Student: What is the target?

Tutor: It is a putative phage-associated protein from Propionibacteriaceae, possibly just one domain of it.

Student: The target sequence is: MVTPRDVADYIAGTGFTLTGEMQLQKLLYYVQAWSLAWDGSPVFDESIEAWTDGPVLRSIRHVDLTSLGHHVPTDLTQSQRATVDAVLRHYGNHGGKYLSGVTHGEKPWRQARQGLAADEPGSTPIDPATMMREYSTQAAQGRGPTRRATFTAADHDRADLLHRGARISRQWSRAMALLAR

The starting binder, an antibody Fv, is: VH: EVQLQESGPSLVKPSQTLSLTCSVTGDVNNGYSWSWIRKFPGNKLEYMGYIKGDGKIHYHPSLKSRISITRDTSKNQYYLQLNSVTTEDTATYYCARGLLDYWGQGTSVTVSS VL: DIVLTQSPATLSVTPGDSVSLSCRASQSIDRRLHWYQQKSHESPRLLIKYASLLESGIPSRFSGSGSGTDFTLSINSVETEDFGMYFCQQNYRKTPTFGGGTKLEIK

Predicted starting complex, target first:
Amino acid sequence: MVTPRDVADYIAGTGFTLTGEMQLQKLLYYVQAWSLAWDGSPVFDESIEAWTDGPVLRSIRHVDLTSLGHHVPTDLTQSQRATVDAVLRHYGNHGGKYLSGVTHGEKPWRQARQGLAADEPGSTPIDPATMMREYSTQAAQGRGPTRRATFTAADHDRADLLHRGARISRQWSRAMALLAR
Amino acid sequence: EVQLQESGPSLVKPSQTLSLTCSVTGDVNNGYSWSWIRKFPGNKLEYMGYIKGDGKIHYHPSLKSRISITRDTSKNQYYLQLNSVTTEDTATYYCARGLLDYWGQGTSVTVSS
Amino acid sequence: DIVLTQSPATLSVTPGDSVSLSCRASQSIDRRLHWYQQKSHESPRLLIKYASLLESGIPSRFSGSGSGTDFTLSINSVETEDFGMYFCQQNYRKTPTFGGGTKLEIK
């Protein structure tokens, strides 16, 4: 099972420059969120807590950003790597404070903060089912990131067909998206 | 998706400065590093340097005295300057993103008198 | 600088053969070794990252293995579209470097 640290190491390993812990925390939150929405399963098992400044993974608290990316895990599936890449494309131009604000307007964080004042400390776990519903709804509305087509190495014959078809389908999908603007 | 396109002169005289531009379009993300790589005749690749999302730059030590990599994030353009070129700098020059998952088409540069 | 030595320099094979390409690093680079293919008149294409992670869209006949100093790219049943140059590249330290390349050509 992949850990939040493994995902953080992978992010740093893509050549993406993290601007701070708050950004990392929110990017990891959205990796989990969109994995739930797209694949129906979490990337990692650690519970995400609704703190005053947004979703938090305790295991990532006080992480030394300069230590990330030295050991990149090989346990991430191709689908999980595609999810990380999509999250970086969509959210990665924003710093932690901006992303914190985005999470404050979404149901998963707000539901976990019910009964607390805006600045009141809290650590209630964010419900994965609420995450799945929220981000599936965003996807249905054409909001949020989009993911490159993926497949596993274990799908040898399928991989050959999907490789050829995915290249063509991606070109057509991008062309259609550009035309719809 | 992101598209990269190199542009600049195809012929430069020895001792002059080679200047190239990498134009980036599509899903541009300023958090990624952007790299310059060149391929010599004989199919040898050299990683020339990169600029990180925070603006920090790394150059190959052998080029450090004559290379400059800069950017204009408002135009989504990345620039390479190579001073005091010789015929040994004849190569195809590429820009690429991050872990080199996206490459430009490359631009051929000949250094000749 | 970390030197990557690729061998053999040239590999002549018949379509359908299975091949292995070697990349050896002058010091341990953990798993921070990546493989690229470059066909004539094309830009390089990332095949495998971190020694063994197959890039999206790359056929499963490509695989990678190794860690530390010794790395292998394997192609199971070479197809005619696979001929071209193959490069390894490391990003373990600030100065990334490429190997000298292996040319895969038709026998």
């Amino acid at each position: 099972m992949v850990t939040p640290r493994d995902v953080a190491d992978y992010i740093a390993g893509t050549g993406f420059t993290l601007t701070g812990e708050m950004q990392l925390q929110k990017l990891l939150y959205y990796v989990q969120a969109w994995s739930l929405a797209w694949d129906g399963s979490p990337v990692f098992d650690e519970s995400i807590e609704a703190w005053t400044d947004g979703p938090v993974l305790r295991s990532i608290r006080h992480v030394d950003l300069t230590s990330l990316g030295h050991h990149v895990p090989t346990d991430l599936t191709q689908s999980q790597r595609a999810t990380v890449d999509a999250v970086l494309r969509h959210y990665g131009n924003h710093g932690g404070k901006y992303l914190s604000g985005v999470t404050h307007g979404e149901k998963p964080w707000r539901q976990a903060r019910q009964g607390l004042a805006a600045d009141e400390p809290g650590s209630t776990p964010i419900d994965p089912a609420t995450m799945m519903r929220e981000y599936s709804t965003q996807a249905a509305q054409g909001r949020g990131p989009t993911r490159r087509a993926t497949f596993t190495a274990a799908d040898h014959d399928r991989a050959d067909l999907l490789h050829r078809g995915a290249r063509i389908s991606r070109q057509w999908s991008r062309a259609m998206a550009l035309l719809a603007r | 998706e992101v598209q990269l396109q190199e542009s600049g002169p195809s012929l430069v005289k020895p001792s002059q400065t080679l200047s190239l531009t990498c134009s980036v379009t599509g899903d541009v993300n300023n958090g990624y590093s952007w790299s310059w790589i060149r391929k010599f005749p004989g199919n040898k690749l050299e990683y020339m340097g990169y600029i990180k999302g925070d603006g920090k730059i790394h150059y190959h030590p052998s080029l450090k005295s004559r290379i400059s990599i800069t950017r204009d994030t408002s135009k989504n353009q990345y620039y390479l300057q190579l001073n005091s070129v010789t015929t040994e700098d004849t190569a195809t020059y590429y820009c690429a993103r991050g872990l080199l998952d996206y490459w430009g088409q490359g631009t051929s540069v000949t250094v000749s008198s | 600088d970390i030197v990557l030595t690729q061998s053999p320099a040239t590999l002549s094979v018949t379509p359908g053969d299975s091949v292995s390409l070697s990349c050896r690093a002058s010091q341990s680079i953990d798993r921070r070794l990546h493989w690229y293919q470059q066909k004539s008149h094309e830009s390089p294409r990332l095949l495998i990252k971190y020694a063994s992670l197959l890039e999206s869209g790359i056929p499963s006949r490509f695989s990678g293995s190794g860690s530390g100093t010794d790395f292998t790219l394997s192609i199971n049943s070479v197809e005619t579209e696979d001929f071209g140059m193959y490069f390894c590249q490391q990003n373990y330290r600030k100065t990334p470097t490429f190997g000298g390349g292996t040319k895969l050509e038709i026998k």

Where is the site?

Tutor: It spans a helix and loop from Tyr10 to Thr19, the stretch from Gly69 to Asn93, and a loop around Arg148. Binder residues carry H: or L: for heavy or light chain, and target residues have no prefix. Numbering is sequential along each chain, not an antibody scheme. Every structure and binding outcome here is computed, not measured. Each design is compared with the baseline, the best so far.

Student: Explain what H:K52G, in CDR-H2, does to binding.

Tutor: It is predicted to impair binding severely. H:Lys52 only grazes Thr17, yet with glycine the model cannot place the binder reliably. So faint a contact hardly explains this; perhaps the side chain supports the loop's shape.

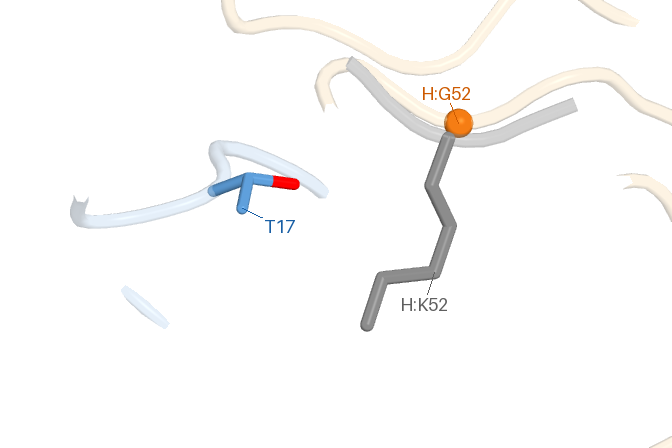
H:K52G beside Thr17, with the old side chain in gray, the new one in orange and target residues in blue. In every panel, a dashed line is a polar contact in that particular model; the discussion ignores those that don't recur across predictions.

Student: Is binding better after H:N29H, in CDR-H1?

Tutor: No, it is predicted to be far worse. H:Asn29 hydrogen-bonds to the backbone of Leu88, while the histidine design has no dependable pose. A bulkier ring probably cannot stand in for the small amide.

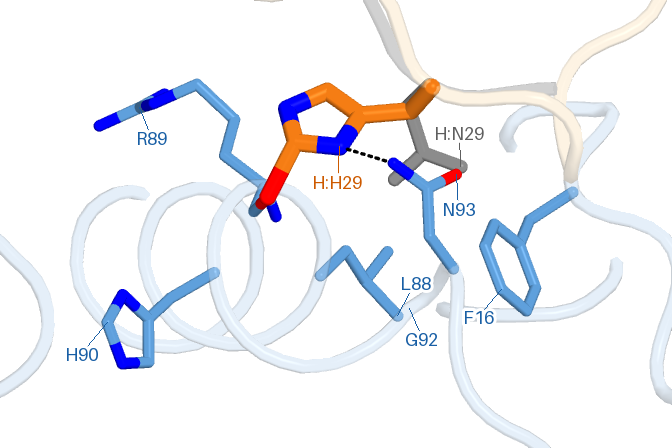
H:N29H with Phe16, Leu88, Arg89 and Asn93.

Student: Claim: the H:G53A design and the baseline bind about equally. True or false?

Tutor: False; the variant is predicted to bind worse. H:Gly53 in CDR-H2 just brushes Thr17, and alanine leaves the docking uncertain. The loop may need glycine's backbone freedom, or lack room for even a methyl group.

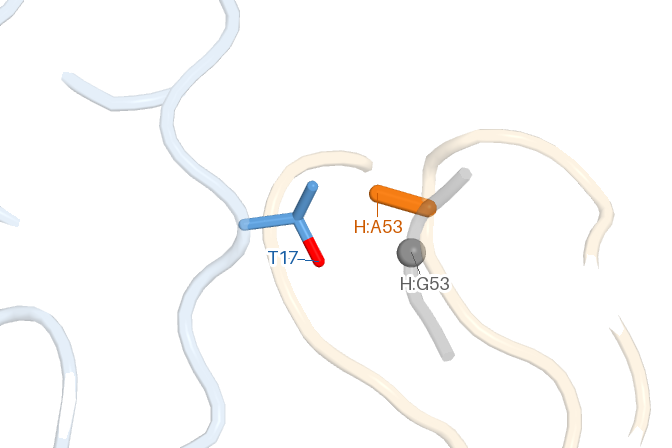
H:G53A next to Thr17.

Student: What does H:G53E do at that same position?

Tutor: It greatly weakens predicted binding. Glycine's light touch on Thr17 again gives way to an unresolved pose. Glutamate adds more bulk than alanine, plus a charge, which fits a spot with little tolerance for side chains.

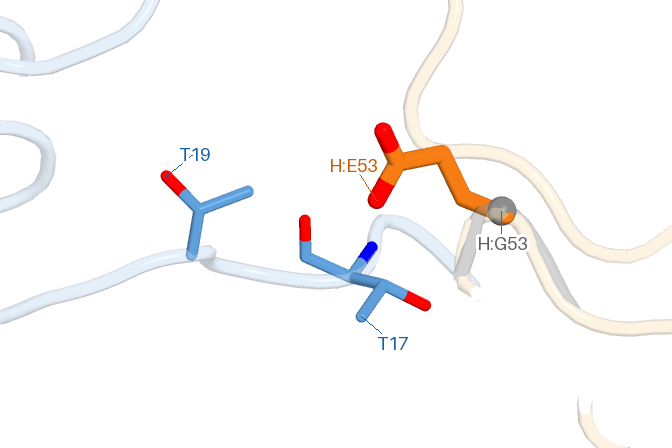
H:G53E, laid onto the earlier design's pose, with Thr17 and Thr19.

Student: Does H:Y102A, in CDR-H3, improve binding?

Tutor: Yes, in the prediction, and it becomes the baseline. H:Tyr102 scarcely reaches Arg148, and alanine makes no lasting contact. Elsewhere, H:Asn29 now packs against Asn93, H:Leu99 against Thr14, and the H:Ser33 side chain hydrogen-bonds to the Gly15 backbone, though L:Leu53 leaves Thr74. Removing the ring may let the heavy chain settle better.

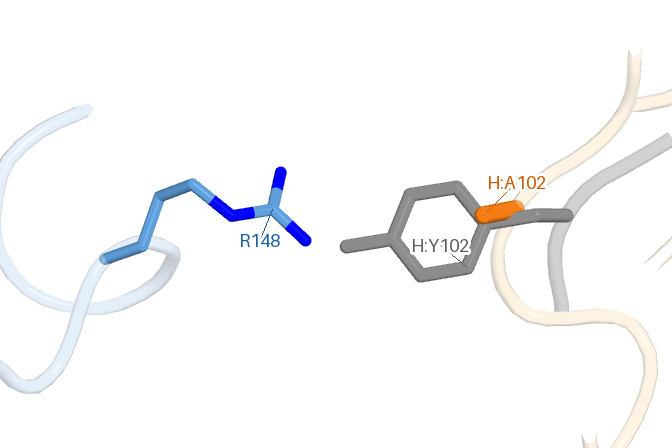
H:Y102A near Arg148.

Student: True or false: H:S33Y, in CDR-H1, binds about as well as this baseline.

Tutor: False; its modelled binding is far worse. Tyrosine keeps the backbone-to-backbone hydrogen bond with Gly15, but trades serine's side-chain bond for packing. L:Arg32 also loses its packing with Val72, and L:Tyr50 with Tyr10. A short hydroxyl seems to suit this exposed backbone better than a large ring.

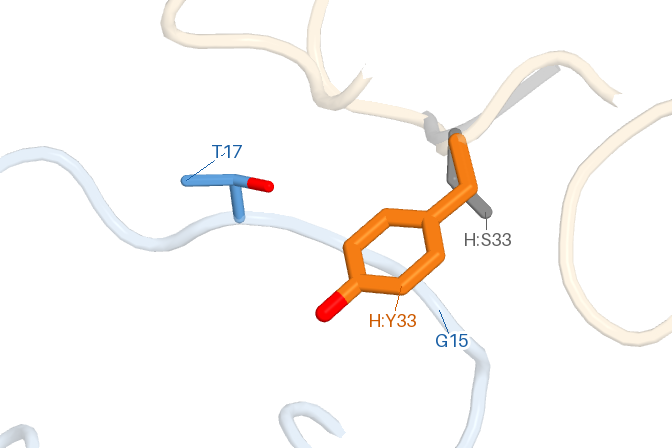
H:S33Y with Gly15 and Thr17.

Student: How does H:G31R, also in CDR-H1, affect binding?

Tutor: It enhances predicted binding and joins H:Y102A in the baseline. Glycine offers only a backbone-to-backbone hydrogen bond with Thr17. Arginine keeps that, bonds to the Thr17 backbone through its side chain, and lies against Phe16, Thr17 and Thr19. H:Asp27 gains a salt bridge with Arg89, while the H:Ser33 side-chain bond and some light-chain packing go. A long side chain ending in hydrogen-bond donors appears to suit this target loop.

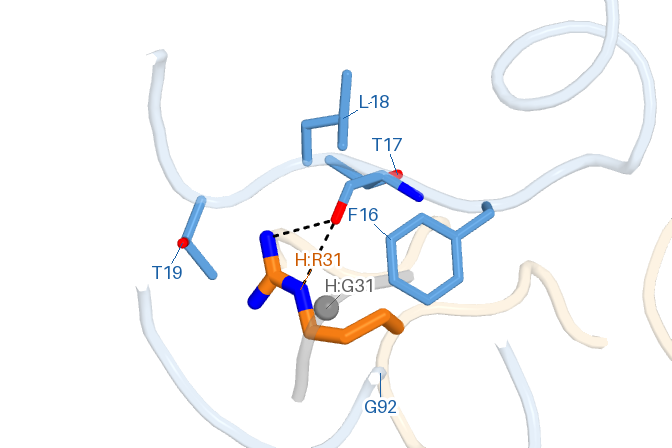
H:G31R with Phe16, Thr17, Leu18, Thr19 and Gly92.

Student: Is binding better after H:K56E, in CDR-H2?

Tutor: Not better; it is predicted to be about the same, so the baseline stays. Neither lysine nor glutamate holds a contact with the target, which probably explains why reversing the charge matters little. The salt bridge from H:Asp27 to Arg89 disappears without evident cost.

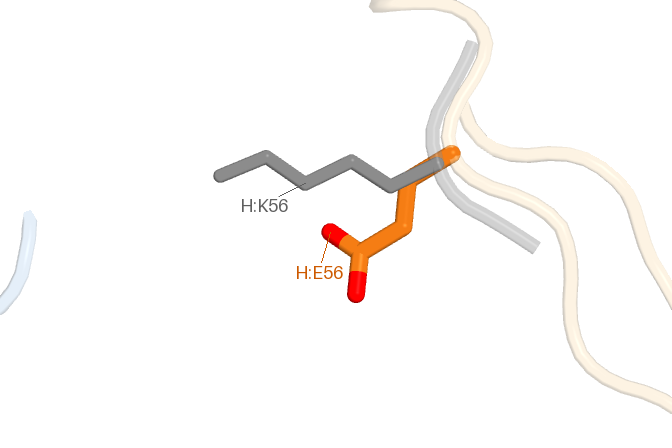
H:K56E, with no target residue close enough to draw.

Student: Claim: H:W34M, in CDR-H1, leaves binding about equal. Is that so?

Tutor: No, the variant is predicted to bind better, and the mutation is carried forward. Neither tryptophan nor methionine engages the target steadily. The H:Asp27 salt bridge is lost, as are backbone hydrogen bonds from H:Val28 and H:Asn30 to Asn93. The contacts don't explain the gain; a change in packing beneath the loop is one possibility.

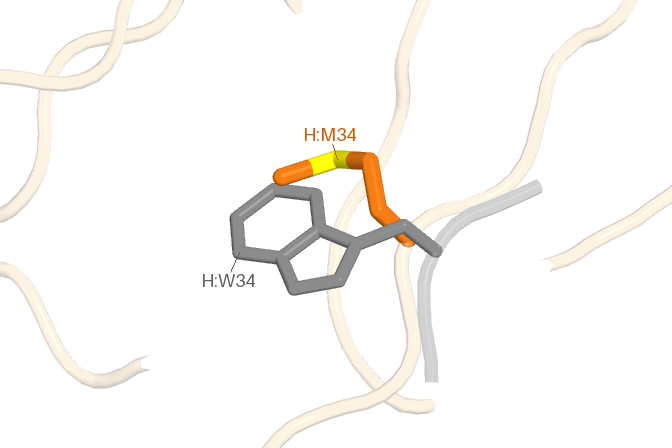
H:W34M, with no target residue near enough to show.

Student: Explain what H:R31G, a return to glycine, does to binding.

Tutor: It impairs binding in the model. The backbone-to-backbone bond with Thr17 survives, but arginine's side-chain bond and its packing on Phe16 and Thr19 vanish. H:Asn30 regains its bond to Asn93, while H:Glu1 loses a salt bridge with Arg148. This supports the idea that the arginine side chain itself contributes.

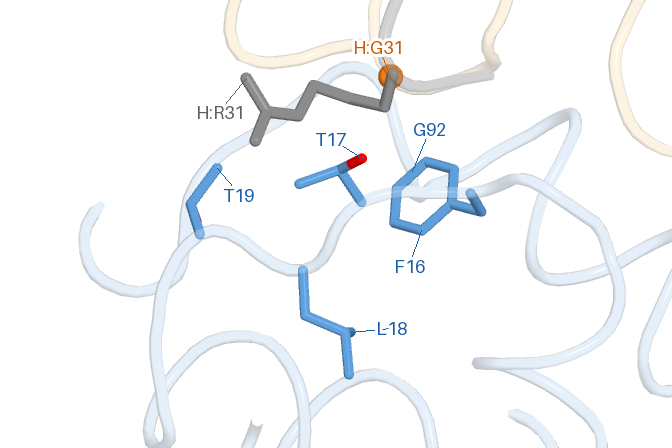
H:R31G with Phe16, Thr17 and Thr19.

Student: Is binding any better with H:K52L?

Tutor: It is expected to be essentially unchanged, and lysine stays. Leucine skims Thr17 just as lysine does. Since glycine fares so badly here in the starting design, the position seems to need bulk more than positive charge.

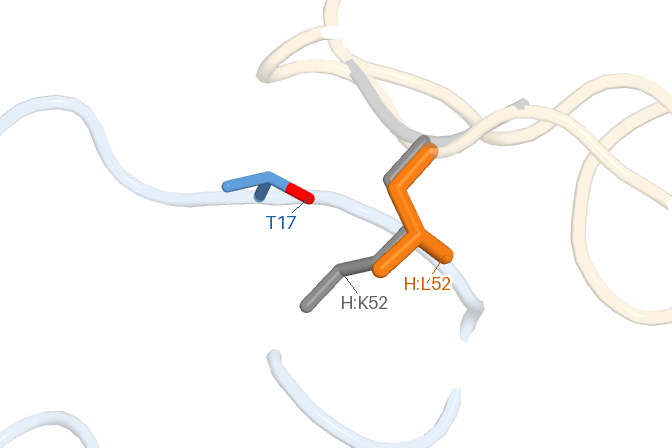
H:K52L beside Thr17.

Student: True or false: the H:G98S design and the baseline bind about equally.

Tutor: False; predicted binding is worse. H:Gly98 in CDR-H3 lightly touches Thr14 and Gly15, whereas serine brushes only Thr14, and L:Tyr50 stops packing against Gly13. Even a small side chain may disturb the close approach to the end of this target helix.

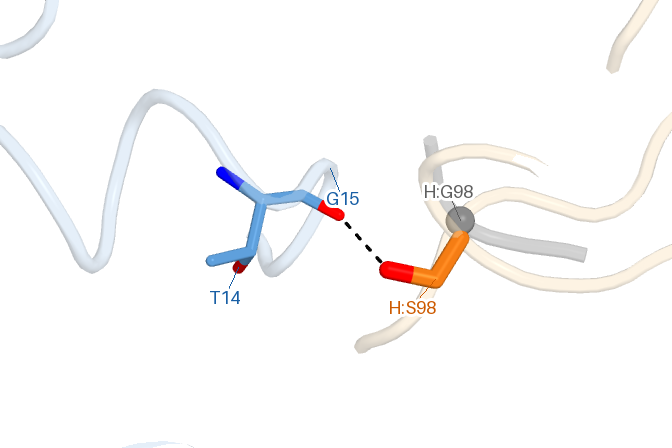
H:G98S with Thr14 and Gly15.

Student: What does L:L53T, in CDR-L2, do to binding?

Tutor: It leaves computed binding much as it is, so it is not kept. Threonine packs against Arg81 as leucine does. L:Lys49 loses its salt bridge with Asp85 and its packing on Tyr10, and L:Leu54 its backbone bond to Arg81. Meanwhile H:Val28 bonds to Asn93 and H:Tyr32 packs against Thr14, so gains and losses may cancel.

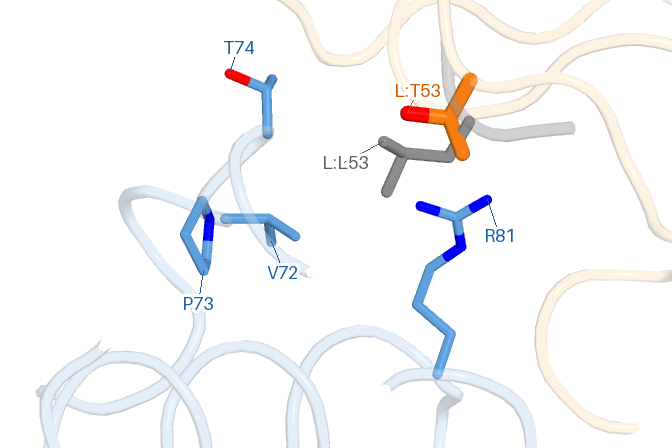
L:L53T with Val72, Pro73, Thr74 and Arg81.

Student: Is binding better after H:Y32N, in CDR-H1?

Tutor: No, the prediction is much worse. H:Tyr32 rests against Phe16, while asparagine makes only glancing contact with Gly15 and Phe16. A new backbone bond from H:Gly53 to Thr17 does not compensate. Phe16 probably needs a broad, largely nonpolar partner, which a small amide cannot be.

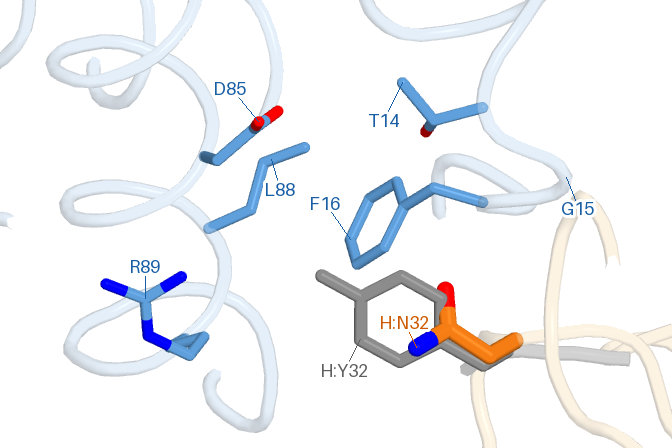
H:Y32N with Gly15, Phe16, Leu88 and Arg89.

Student: Claim: H:D54Q, in CDR-H2, binds about like the baseline. True or false?

Tutor: False; it is predicted to bind worse. Aspartate packs against Thr17. Glutamine does too and adds a hydrogen bond to it, as does the H:Gly53 backbone. The contacts don't account for the decline, a reminder that extra hydrogen bonds need not make a better design.

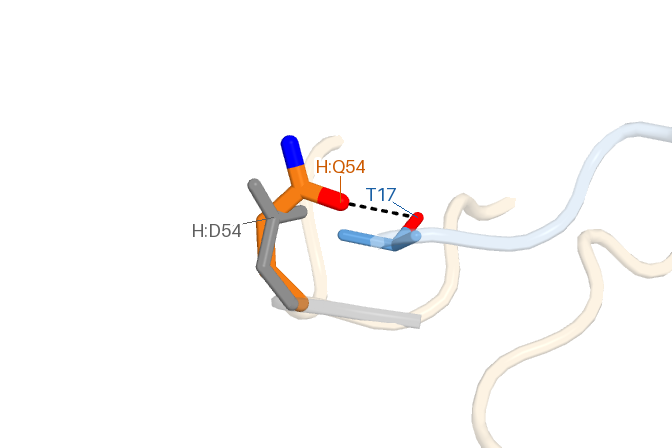
H:D54Q next to Thr17.

Student: Explain the effect of H:N29P on binding.

Tutor: It reduces predicted binding. Asparagine's bond to the Leu88 backbone and its packing on Asn93 go, and proline makes no stable contact. The H:Arg31 side chain shifts its bond from the Thr17 backbone to that of Gly92 and leaves Thr19, while H:Ser33 loses its backbone bond with Gly15. Proline has no donor group and restricts the backbone, so it probably reshapes CDR-H1. Like histidine, it points to a need for asparagine's particular fit.

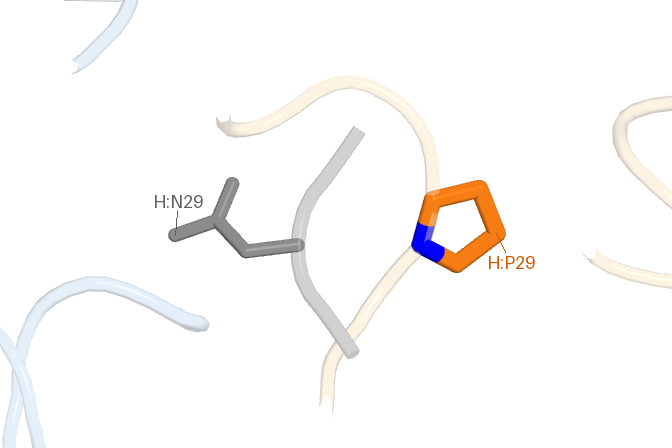
H:N29P, with the old binder laid onto the new pose and no target residue close enough to draw.

Student: Does H:R31K make binding better?

Tutor: No, it is modelled as worse. Lysine keeps the packing on Phe16 and Thr19 and the backbone-to-backbone bond with Thr17, but lacks arginine's side-chain bond to the Thr17 backbone. H:Gly53 gains a bond to Thr17. Length and positive charge seem insufficient without arginine's flat guanidinium group and its spread of donors.

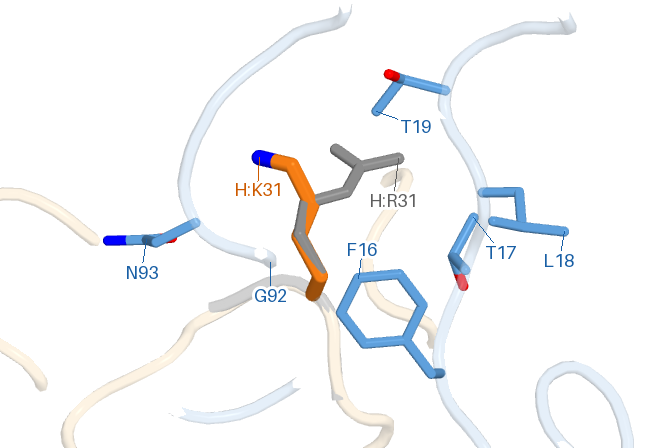
H:R31K with Phe16, Thr17, Thr19 and Asn93.

Student: Which design is best overall?

Tutor: The one combining H:Y102A, H:G31R and H:W34M. It is predicted to bind far better than the start, with a confidently modelled interface.

Its sequence is: VH: EVQLQESGPSLVKPSQTLSLTCSVTGDVNNRYSMSWIRKFPGNKLEYMGYIKGDGKIHYHPSLKSRISITRDTSKNQYYLQLNSVTTEDTATYYCARGLLDAWGQGTSVTVSS VL: DIVLTQSPATLSVTPGDSVSLSCRASQSIDRRLHWYQQKSHESPRLLIKYASLLESGIPSRFSGSGSGTDFTLSINSVETEDFGMYFCQQNYRKTPTFGGGTKLEIK

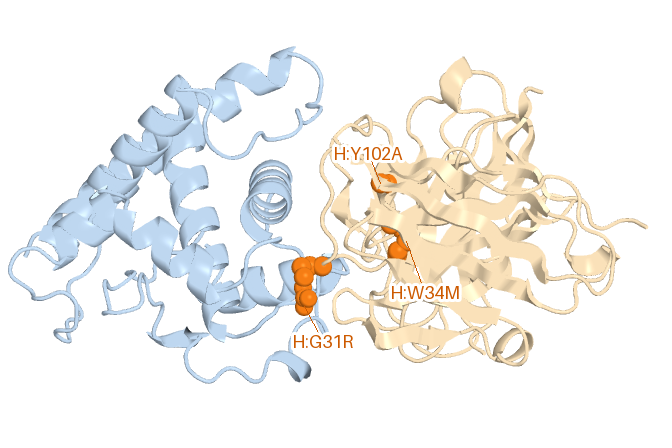
The whole final complex, with the target pale blue, the binder pale orange and the side chains that differ from the start as orange spheres.

Student: So what does this target want from a binder?

Tutor: The predictions favor a close fit along Thr14 to Thr19, with backbone hydrogen bonds from H:Leu99 to Thr14, H:Ser33 to Gly15 and H:Arg31 to Thr17. They favor arginine at H:31 for packing and hydrogen bonding, a ring at H:32 against Phe16, a small hydroxyl at H:33, and asparagine at H:29 for the Leu88 backbone. Nearby, they prefer glycine at H:53 and H:98, aspartate over glutamine at H:54, and some bulk at H:52. Alanine at H:102 and methionine at H:34 seem to help indirectly.

The light chain adds L:Tyr50 against Gly13 and Val72, and salt bridges from L:Lys49 to Asp85 and L:Glu55 to Arg148, though no mutation tests those residues directly. H:56 and L:53 tolerate the substitutions tried. The predictions argue against stripping the side chain from H:52, enlarging H:33, H:53 or H:98, putting histidine or proline at H:29, and giving up H:Arg31 or the H:Tyr32 ring.